Mutational analysis of a minibinder against a Clostridium DUF6143 family protein

The binder covers a surface made largely of β-strands and bordered by loops on its target, a DUF6143 family protein from Clostridium. The starting design, a 65-residue minibinder with three strands and a helix, pairs its first strand with a target strand and rests its helix alongside. All structures and changes in binding are computed, and none has been checked by experiment.

Target sequence: MGNGSNAWAALVNPKNSGKDLFVNVFTISNFSSSTIKAEIWLNTRPPGNPAISSFVSPANTALCPPPKPKVLLEYVQSTHGIPCGGVNIYDRIVPPNTTIVSEEDGKFIIPAGGNFSLFLRSANNELINNNVAFGWWKKQVKF

Starting binder: DDDEYVYIAALRLDTSGGPPKAVMIVYPGSPGSISAEQFVKLAAKAEEYLDNLPPEEEIVVVEEQ

Predicted starting complex, target first:
Amino acid sequence: MGNGSNAWAALVNPKNSGKDLFVNVFTISNFSSSTIKAEIWLNTRPPGNPAISSFVSPANTALCPPPKPKVLLEYVQSTHGIPCGGVNIYDRIVPPNTTIVSEEDGKFIIPAGGNFSLFLRSANNELINNNVAFGWWKKQVKF
Amino acid sequence: DDDEYVYIAALRLDTSGGPPKAVMIVYPGSPGSISAEQFVKLAAKAEEYLDNLPPEEEIVVVEEQ
């Protein structure tokens, strides 16, 4: 099952969503004893078989009526793989027991079919445990 | 519709194979008007929900302010 040391999470804007995805901010909280190197990627393929968060499915939401987010949260909890394709735009270092905040202020606009992702690894290929958080909004595409 | 909400999602990633869980907060407000300070507070709130979830659960919280 999970025998890798790398993790990945992404906001995915599906093809034909009709929306632009505006990334406002993200955070990474490192609960590991190892330093995490976080790589920020645009439009990359996941480094394994991603799972999709069930809260983008109406069947699993407990609070009613939530708006449909139309943006997917995908993740690979444990892999030995690396991202393929796309662009690594910058990296961040997250020391143990530290939370970093990265303010994007909506300057990353992800059109339908694109994604904004975090690839997380330790420098020594040690296991990592962390929380990630994303903040975003979406807007109807006008032609 | 879309211009009336911002979204916060938090999730736990444990490469040792711990149970996954996630939270989404839907916050009514003007897109792009959320300050970094407000977002950090909402992210911390999402992490509090995440910490209190049973294993393998996901929820959506609709905030009203």
């Amino acid at each position: 099952m999970g025998n890798g040391s790398n993790a990945w999470a992404a906001l995915v804007n599906p093809k034909n969503s009709g929306k632009d995805l505006f990334v406002n901010v993200f955070t990474i909280s490192n609960f590991s004893s190892s330093t995490i190197k976080a790589e920020i990627w645009l439009n990359t393929r996941p480094p394994g078989n991603p799972a999709i968060s069930s809260f983008v499915s109406p069947a699993n939401t407990a609070l009613c009526p939530p708006p449909k987010p139309k943006v997917l949260l995908e993740y690979v909890q444990s892999t030995h793989g690396i991202p393929c394709g796309g662009v690594n735009i910058y990296d961040r270092i997250v020391p143990p027991n530290t939370t970093i905040v990265s303010e994007e202020d909506g300057k990353f606009i992800i059109p339908a079919g694109g994604n904004f992702s975090l690839f997380l690894r330790s420098a020594n290929n040690e296991l990592i445990n962390n929380n990630v958080a994303f903040g975003w909004w979406k807007k109807q595409v006008k032609f | 519709d879309d211009d009336e909400y911002v979204y916060i999602a938090a999730l736990r990633l444990d490469t040792s194979g711990g149970p996954p869980k996630a939270v989404m907060i839907v916050y009514p407000g003007s897109p792009g008007s959320i300050s970094a300070e407000q977002f950090v507070k909402l992210a911390a709130k999402a992490e509090e929900y995440l910490d209190n979830l049973p294993p393998e659960e996901e929820i959506v919280v609709v905030e009203e302010q």

Mutations always refer to the binder. Each step is built on and compared with the current lead, initially the starting design.

Step 1. E58N shortens a third-strand glutamate that lies against target S53 and S54 and hydrogen-bonds to both. The change is predicted to be tolerated, with no advantage, and is not kept. Asparagine retains only a bond to the S54 backbone, suggesting that the other contacts contribute little.

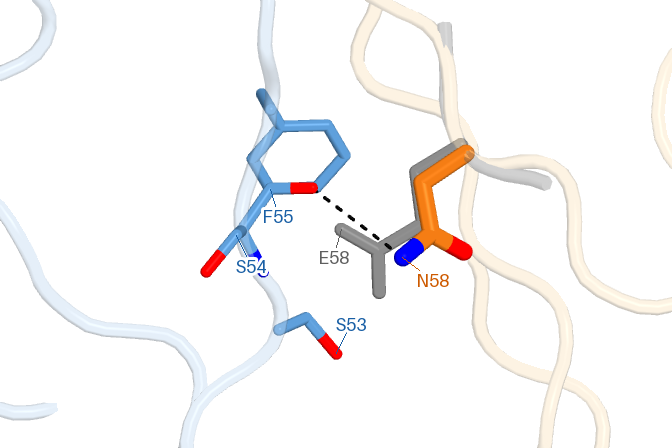
E58N beside target S53, S54 and F55, with the old side chain gray, the new one orange and target residues blue. Dashes in these pictures mark polar contacts in a single prediction; the discussion ignores those that don't recur across predictions.

Step 2. S16L+P31Y enlarges loop residues that touch target L127 and W137, respectively. Predicted binding is about the same, and the lead stands. Both larger side chains keep their original partners, so these loops appear to accept bulk without profiting from it.

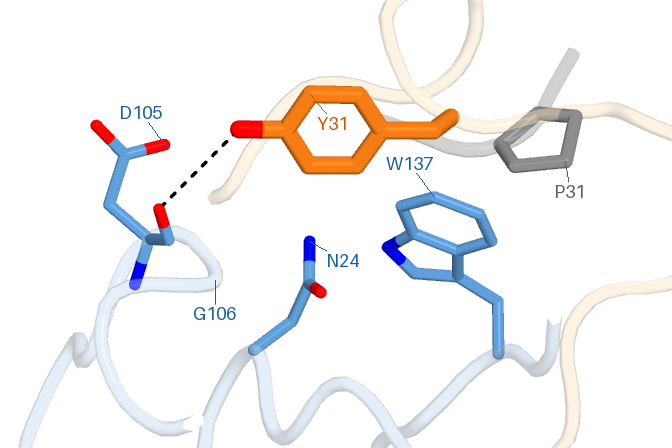
P31Y with target N24, D105, G106 and W137.

Step 3. E47N replaces a helix glutamate that hydrogen-bonds to target S29. It is predicted to improve binding and becomes the current lead. N47 bonds to target T27 and N131 instead, and binder D51 also gains a bond to N131. A short, neutral amide, able both to donate and to accept hydrogen bonds, probably suits this polar patch.

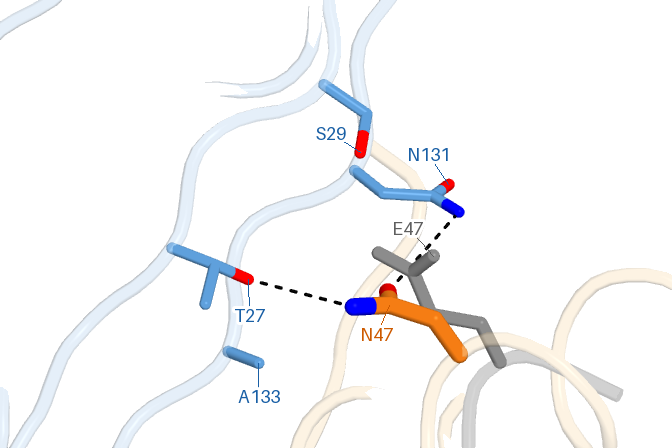
E47N with target T27, S29, N131 and A133.

Step 4. L11G+D51E alters a first-strand leucine resting against target Y75 and V132, and the helix aspartate bonded to target N131. By the model, this variant is much less likely to bind, and it is discarded. G11 keeps the backbone pairing with V132 but offers no side chain, while E51 only grazes N131. Lost packing, a more flexible strand or the missing hydrogen bond could each be responsible.

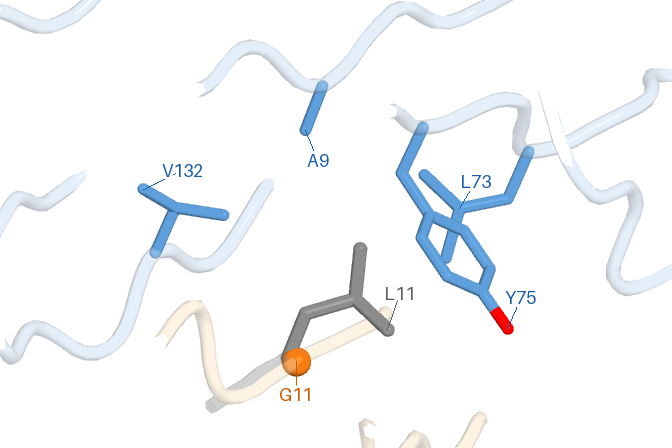
L11G with target A9, L73, Y75 and V132.

Step 5. V23M+D51L changes a second-strand valine at the fringe of target F55, together with the same aspartate. The pair is predicted to be highly damaging and is dropped. M23 remains marginal, L51 finds no stable partner, and binder R12 also loses its bond to target N131. Weakened polar contacts there are a plausible cause, although methionine may also disturb the binder's fold.

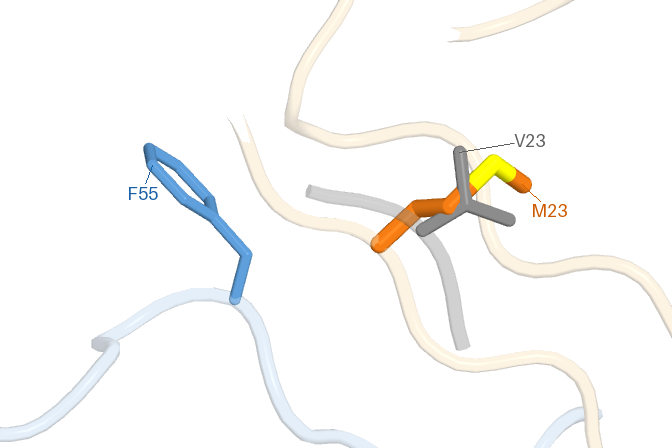
V23M near target F55.

Step 6. R12Q+L50I mutates a first-strand arginine that touches target F31 and hydrogen-bonds to N131, and a helix leucine that also touches N131. The model predicts greatly impaired binding, so the lead is unchanged. Q12 still meets N131 but loses the bond and the F31 contact, and I50 no longer engages the target. Binder N47 and D51 lose bonds too, suggesting that this cluster is interdependent.

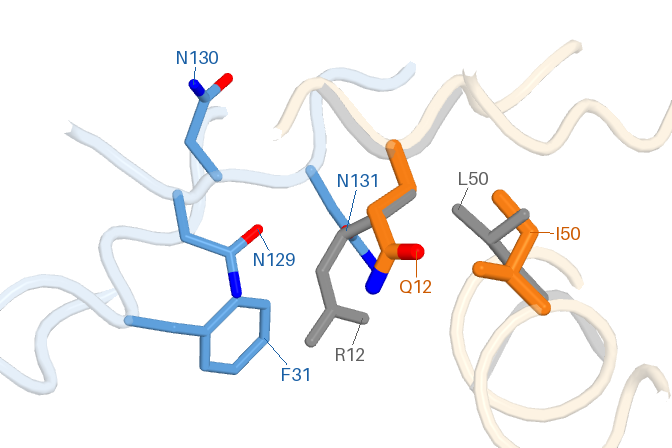
R12Q+L50I with target F31, N129, N130 and N131.

Step 7. R12H+V26I replaces that arginine and a second-strand valine lying against target P67. This combination is predicted to impair binding and is not kept. H12 touches target F31 and bonds to N129 and N131, while I26 still meets P67. With these contacts preserved, the cause is unclear.

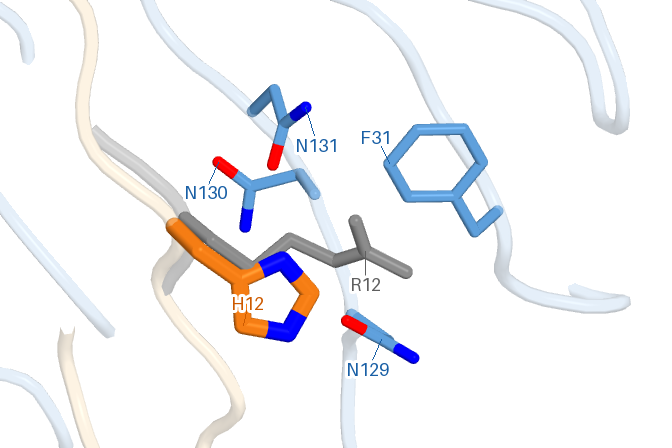
R12H with target F31, N129, N130 and N131.

Step 8. M24Q+I59K changes a second-strand methionine nestled among target F55, P69 and W136, and a third-strand isoleucine that only brushes F55. Binding is predicted to be severely impaired, and both are discarded. Q24 retains only P69, and K59 stays peripheral. A polar amide probably suits this hydrophobic patch poorly, though the lysine could also destabilize the binder.

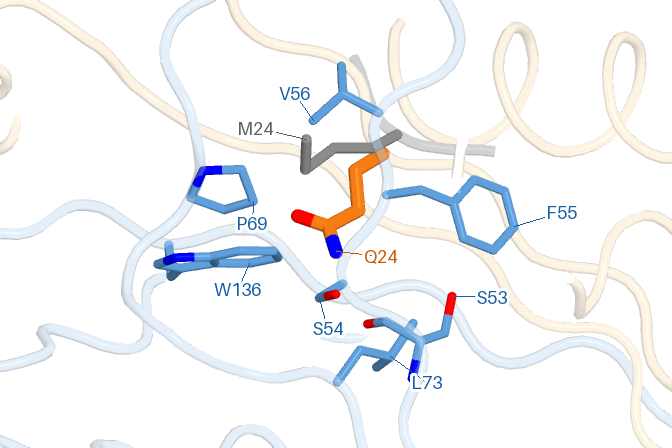
M24Q with target S53, S54, F55, V56, P69, L73 and W136.

Step 9. T15V+M24I pairs a change at that methionine with one at a loop threonine, which touches target S5, N6, S78 and I128 and hydrogen-bonds to the last two. The variant is far less likely to bind, by the model, and is set aside. V15 shifts toward target Q77, L127 and N129, while I24 makes only glancing contacts. Valine lacks the hydroxyl that may anchor the loop, and isoleucine lacks methionine's reach; either could matter.

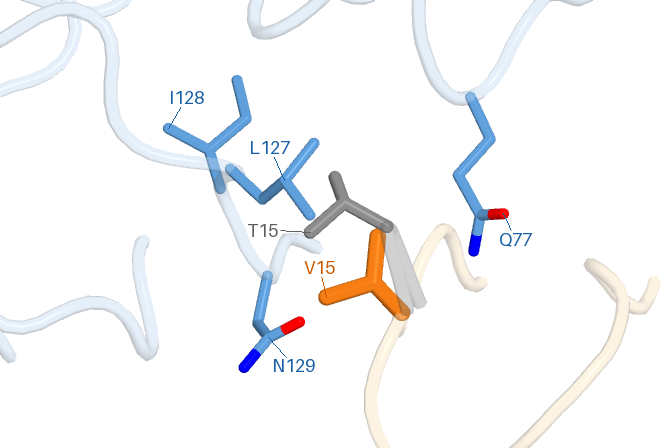
T15V with target Q77, L127, I128 and N129, the old binder superimposed on the new pose.

Step 10. A36M lengthens a helix alanine that lies just within reach of target E103. The mutation is predicted to be neutral, and the lead stands. Methionine extends to target N24, E103 and D105, but a nonpolar side chain probably gains little from such polar partners.

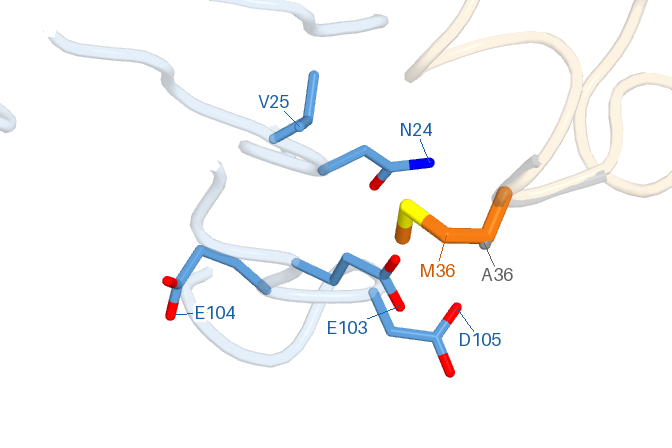
A36M with target N24, V25, E103, E104 and D105.

Step 11. V40A trims a helix valine in contact with target V101 and E103. The model predicts impaired binding, so valine stays. Alanine scarcely reaches V101, and binder N47 loses its bond to target T27. The valine probably helps seat the helix.

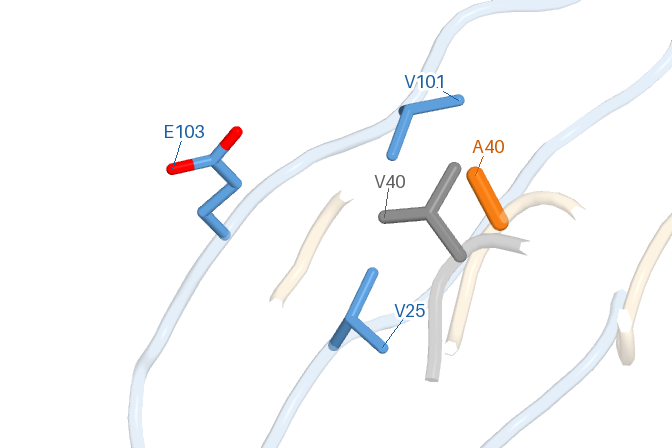
V40A with target V25, V101 and E103.

Step 12. N47I replaces the helix asparagine bonded to target T27 and N131. It is predicted to be very damaging and is rejected. Isoleucine touches N131, but its side chain cannot hydrogen-bond. As the only mutation here, it supports the inference that this position needs a polar group.

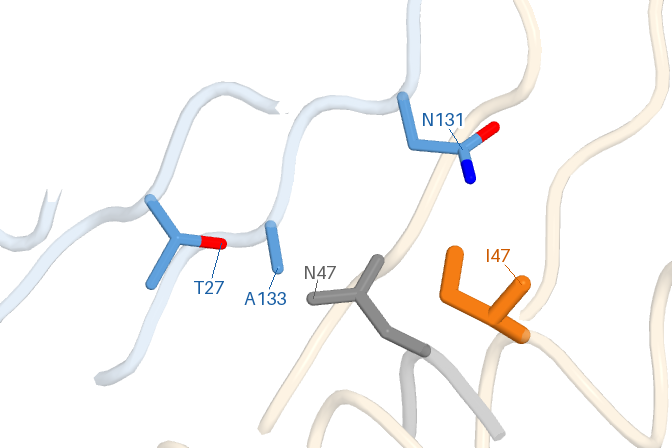
N47I with target T27, N131 and A133.

Step 13. A22P+F39V alters a second-strand alanine against target F55 and a helix phenylalanine spanning target N24, V25, G135 and W137. Binding is predicted to be greatly impaired, and neither is kept. P22 meets target Y75 instead, and V39 reaches only V25. Losing the ring probably leaves a gap, while proline may distort the strand; the effects cannot be separated.

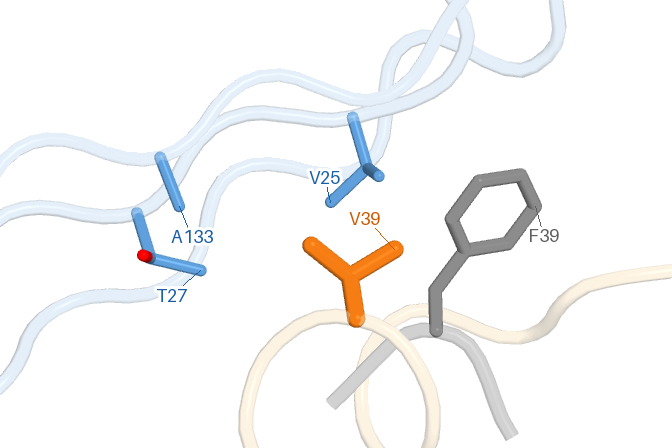
F39V with target V25, T27 and A133, the old binder superimposed on the new pose.

Step 14. A10L enlarges a first-strand alanine facing target A133. By the model, binding becomes much less likely, so alanine stays. Leucine still touches A133, but binder R12, F39 and V40 lose contacts with target F31, N24 and E103, respectively. The site seems too tight for leucine, which may displace its neighbors.

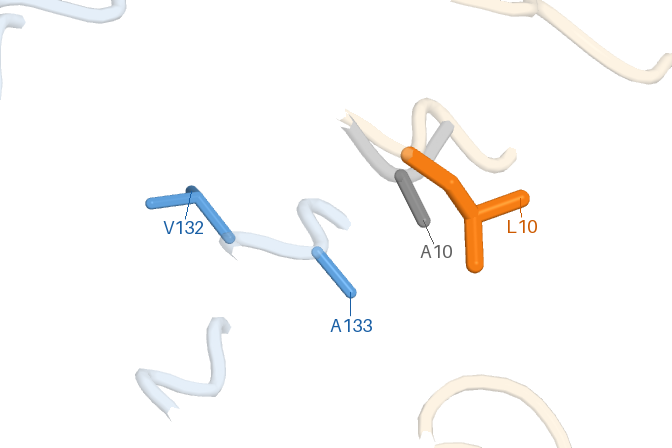
A10L with target V132 and A133.

Step 15. A9T+L11I changes first-strand residues that pair with the target backbone, the alanine touching target F55 and W136 and the leucine touching Y75 and V132. The pair is predicted to be advantageous and joins N47 in the current lead. Backbone pairing persists, T9 meets target F55 and L73 and hydrogen-bonds to W136, and I11 lies against L73 and Y75. Both residues are β-branched, which favors strands and may complement the new contacts, but neither can be credited alone.

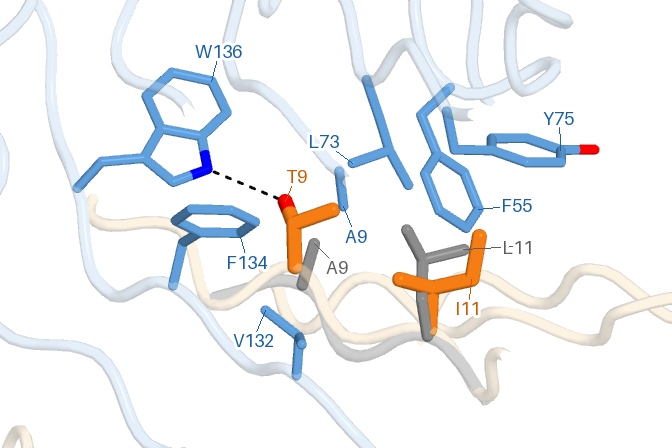
A9T+L11I with target A9, F55, L73, Y75, V132, F134 and W136.

Step 16. G18K+E56G replaces a loop glycine whose backbone bonds to target Q77 and a loop glutamate with no lasting target contact. Together they are predicted to improve binding, and both enter the lead. K18 keeps the same backbone bond and G56 stays off the target, so contacts do not explain the gain. Altered loop conformation or reduced negative charge might contribute.

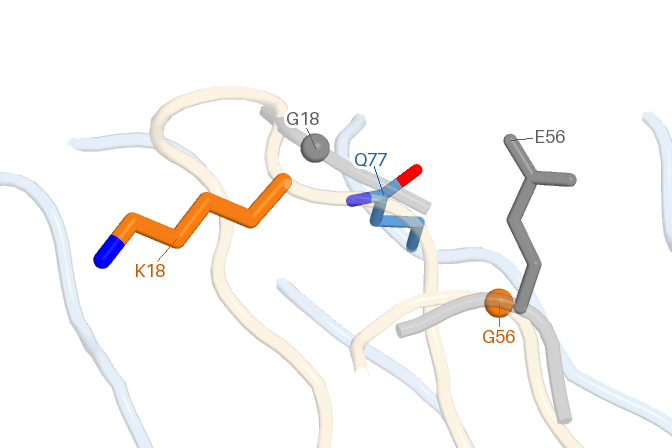
G18K+E56G with target Q77.

Step 17. S16N+F39W changes a loop serine now only skimming target L127, and the phenylalanine against target N24, V25, G135 and W137. Both are predicted to be tolerated as a pair, without benefit, and are not kept. N16 meets L127, and W39 adds target W136 to the phenylalanine's partners. Binder Y5 and P28 lose contact with target L63, possibly offsetting any gain.

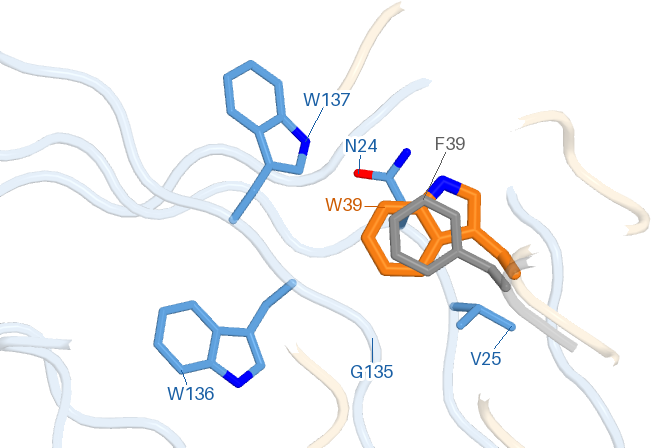
F39W with target N24, V25, G135, W136 and W137.

Step 18. P20A+G32E mutates a loop proline against target Y75 and Q77 and a loop glycine with no regular partner. Predicted binding is essentially unchanged, as is the lead. A20 keeps Y75 and bonds to Q77 through its backbone, while E32 forms a salt bridge with target K139. Such a peripheral charge pair may be worth little in water.

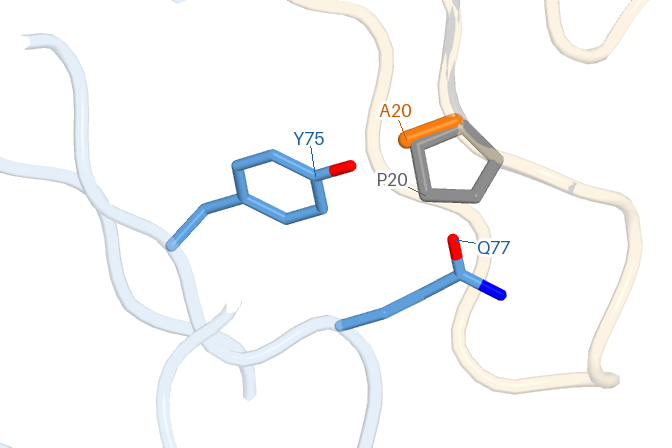
P20A with target Y75 and Q77.

Step 19. T9A+N47E restores the starting residues in place of the threonine, which touches target L11, F55 and L73 and bonds to W136, and the asparagine, now bonded to target N131. The reversion is predicted to impair binding and is discarded. Binder A9 keeps its backbone pairing and touches W136, but loses the side-chain bond and the other packing. E47 bonds to target T27, S29 and N131, so added hydrogen bonds do not guarantee a gain. The result agrees with steps 3 and 15 without isolating either position.

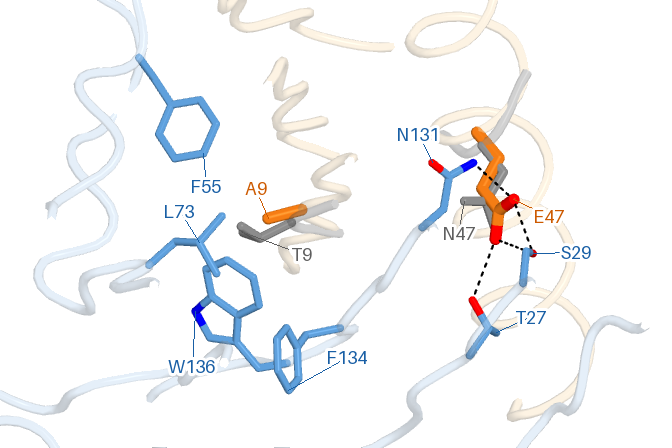
T9A+N47E with target T27, S29, F55, L73, N131, F134 and W136.

The best design is the lead from step 16, A9T+L11I+G18K+E47N+E56G. By the model, it is far more likely to bind than the starting design, and its interface is predicted with confidence.

Final binder: DDDEYVYITAIRLDTSGKPPKAVMIVYPGSPGSISAEQFVKLAAKANEYLDNLPPGEEIVVVEEQ

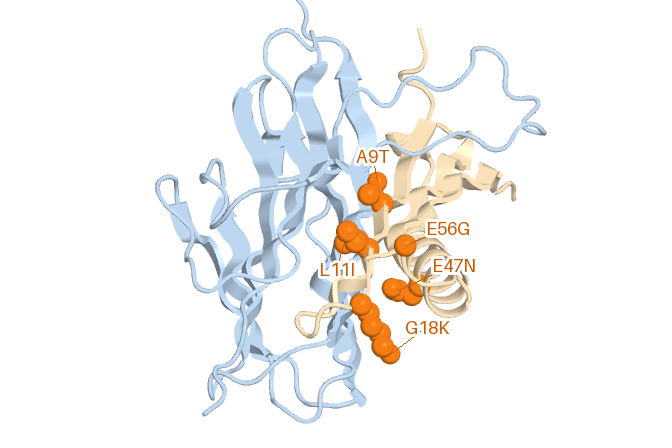
The final complex, with the target pale blue, the binder pale orange and side chains that differ from the start as orange spheres.

The predictions favor a binder whose first strand pairs with target N130, V132, F134 and W136. Along it, they favor threonine at binder position 9 together with isoleucine at 11, near target F55, L73 and Y75, and a small residue at 10, facing A133. The helix is best served by a short polar amide at 47, near target N131, and valine rather than alanine at 40, against V101. Evidence from paired mutations also supports an aromatic ring at 39, methionine at 24 against target F55 and P69, threonine at 15, and keeping binder R12, L50 and D51 around target N131. Binder K18 and G56 are favored together, for uncertain reasons.

The model argues against bulk at binder position 10, a hydrophobic residue at 47 and trimming position 40, and less directly against glycine at 11 or proline at 22. Extra bulk or charge at peripheral positions 16, 31, 32 and 36 brings no predicted benefit in the variants tried.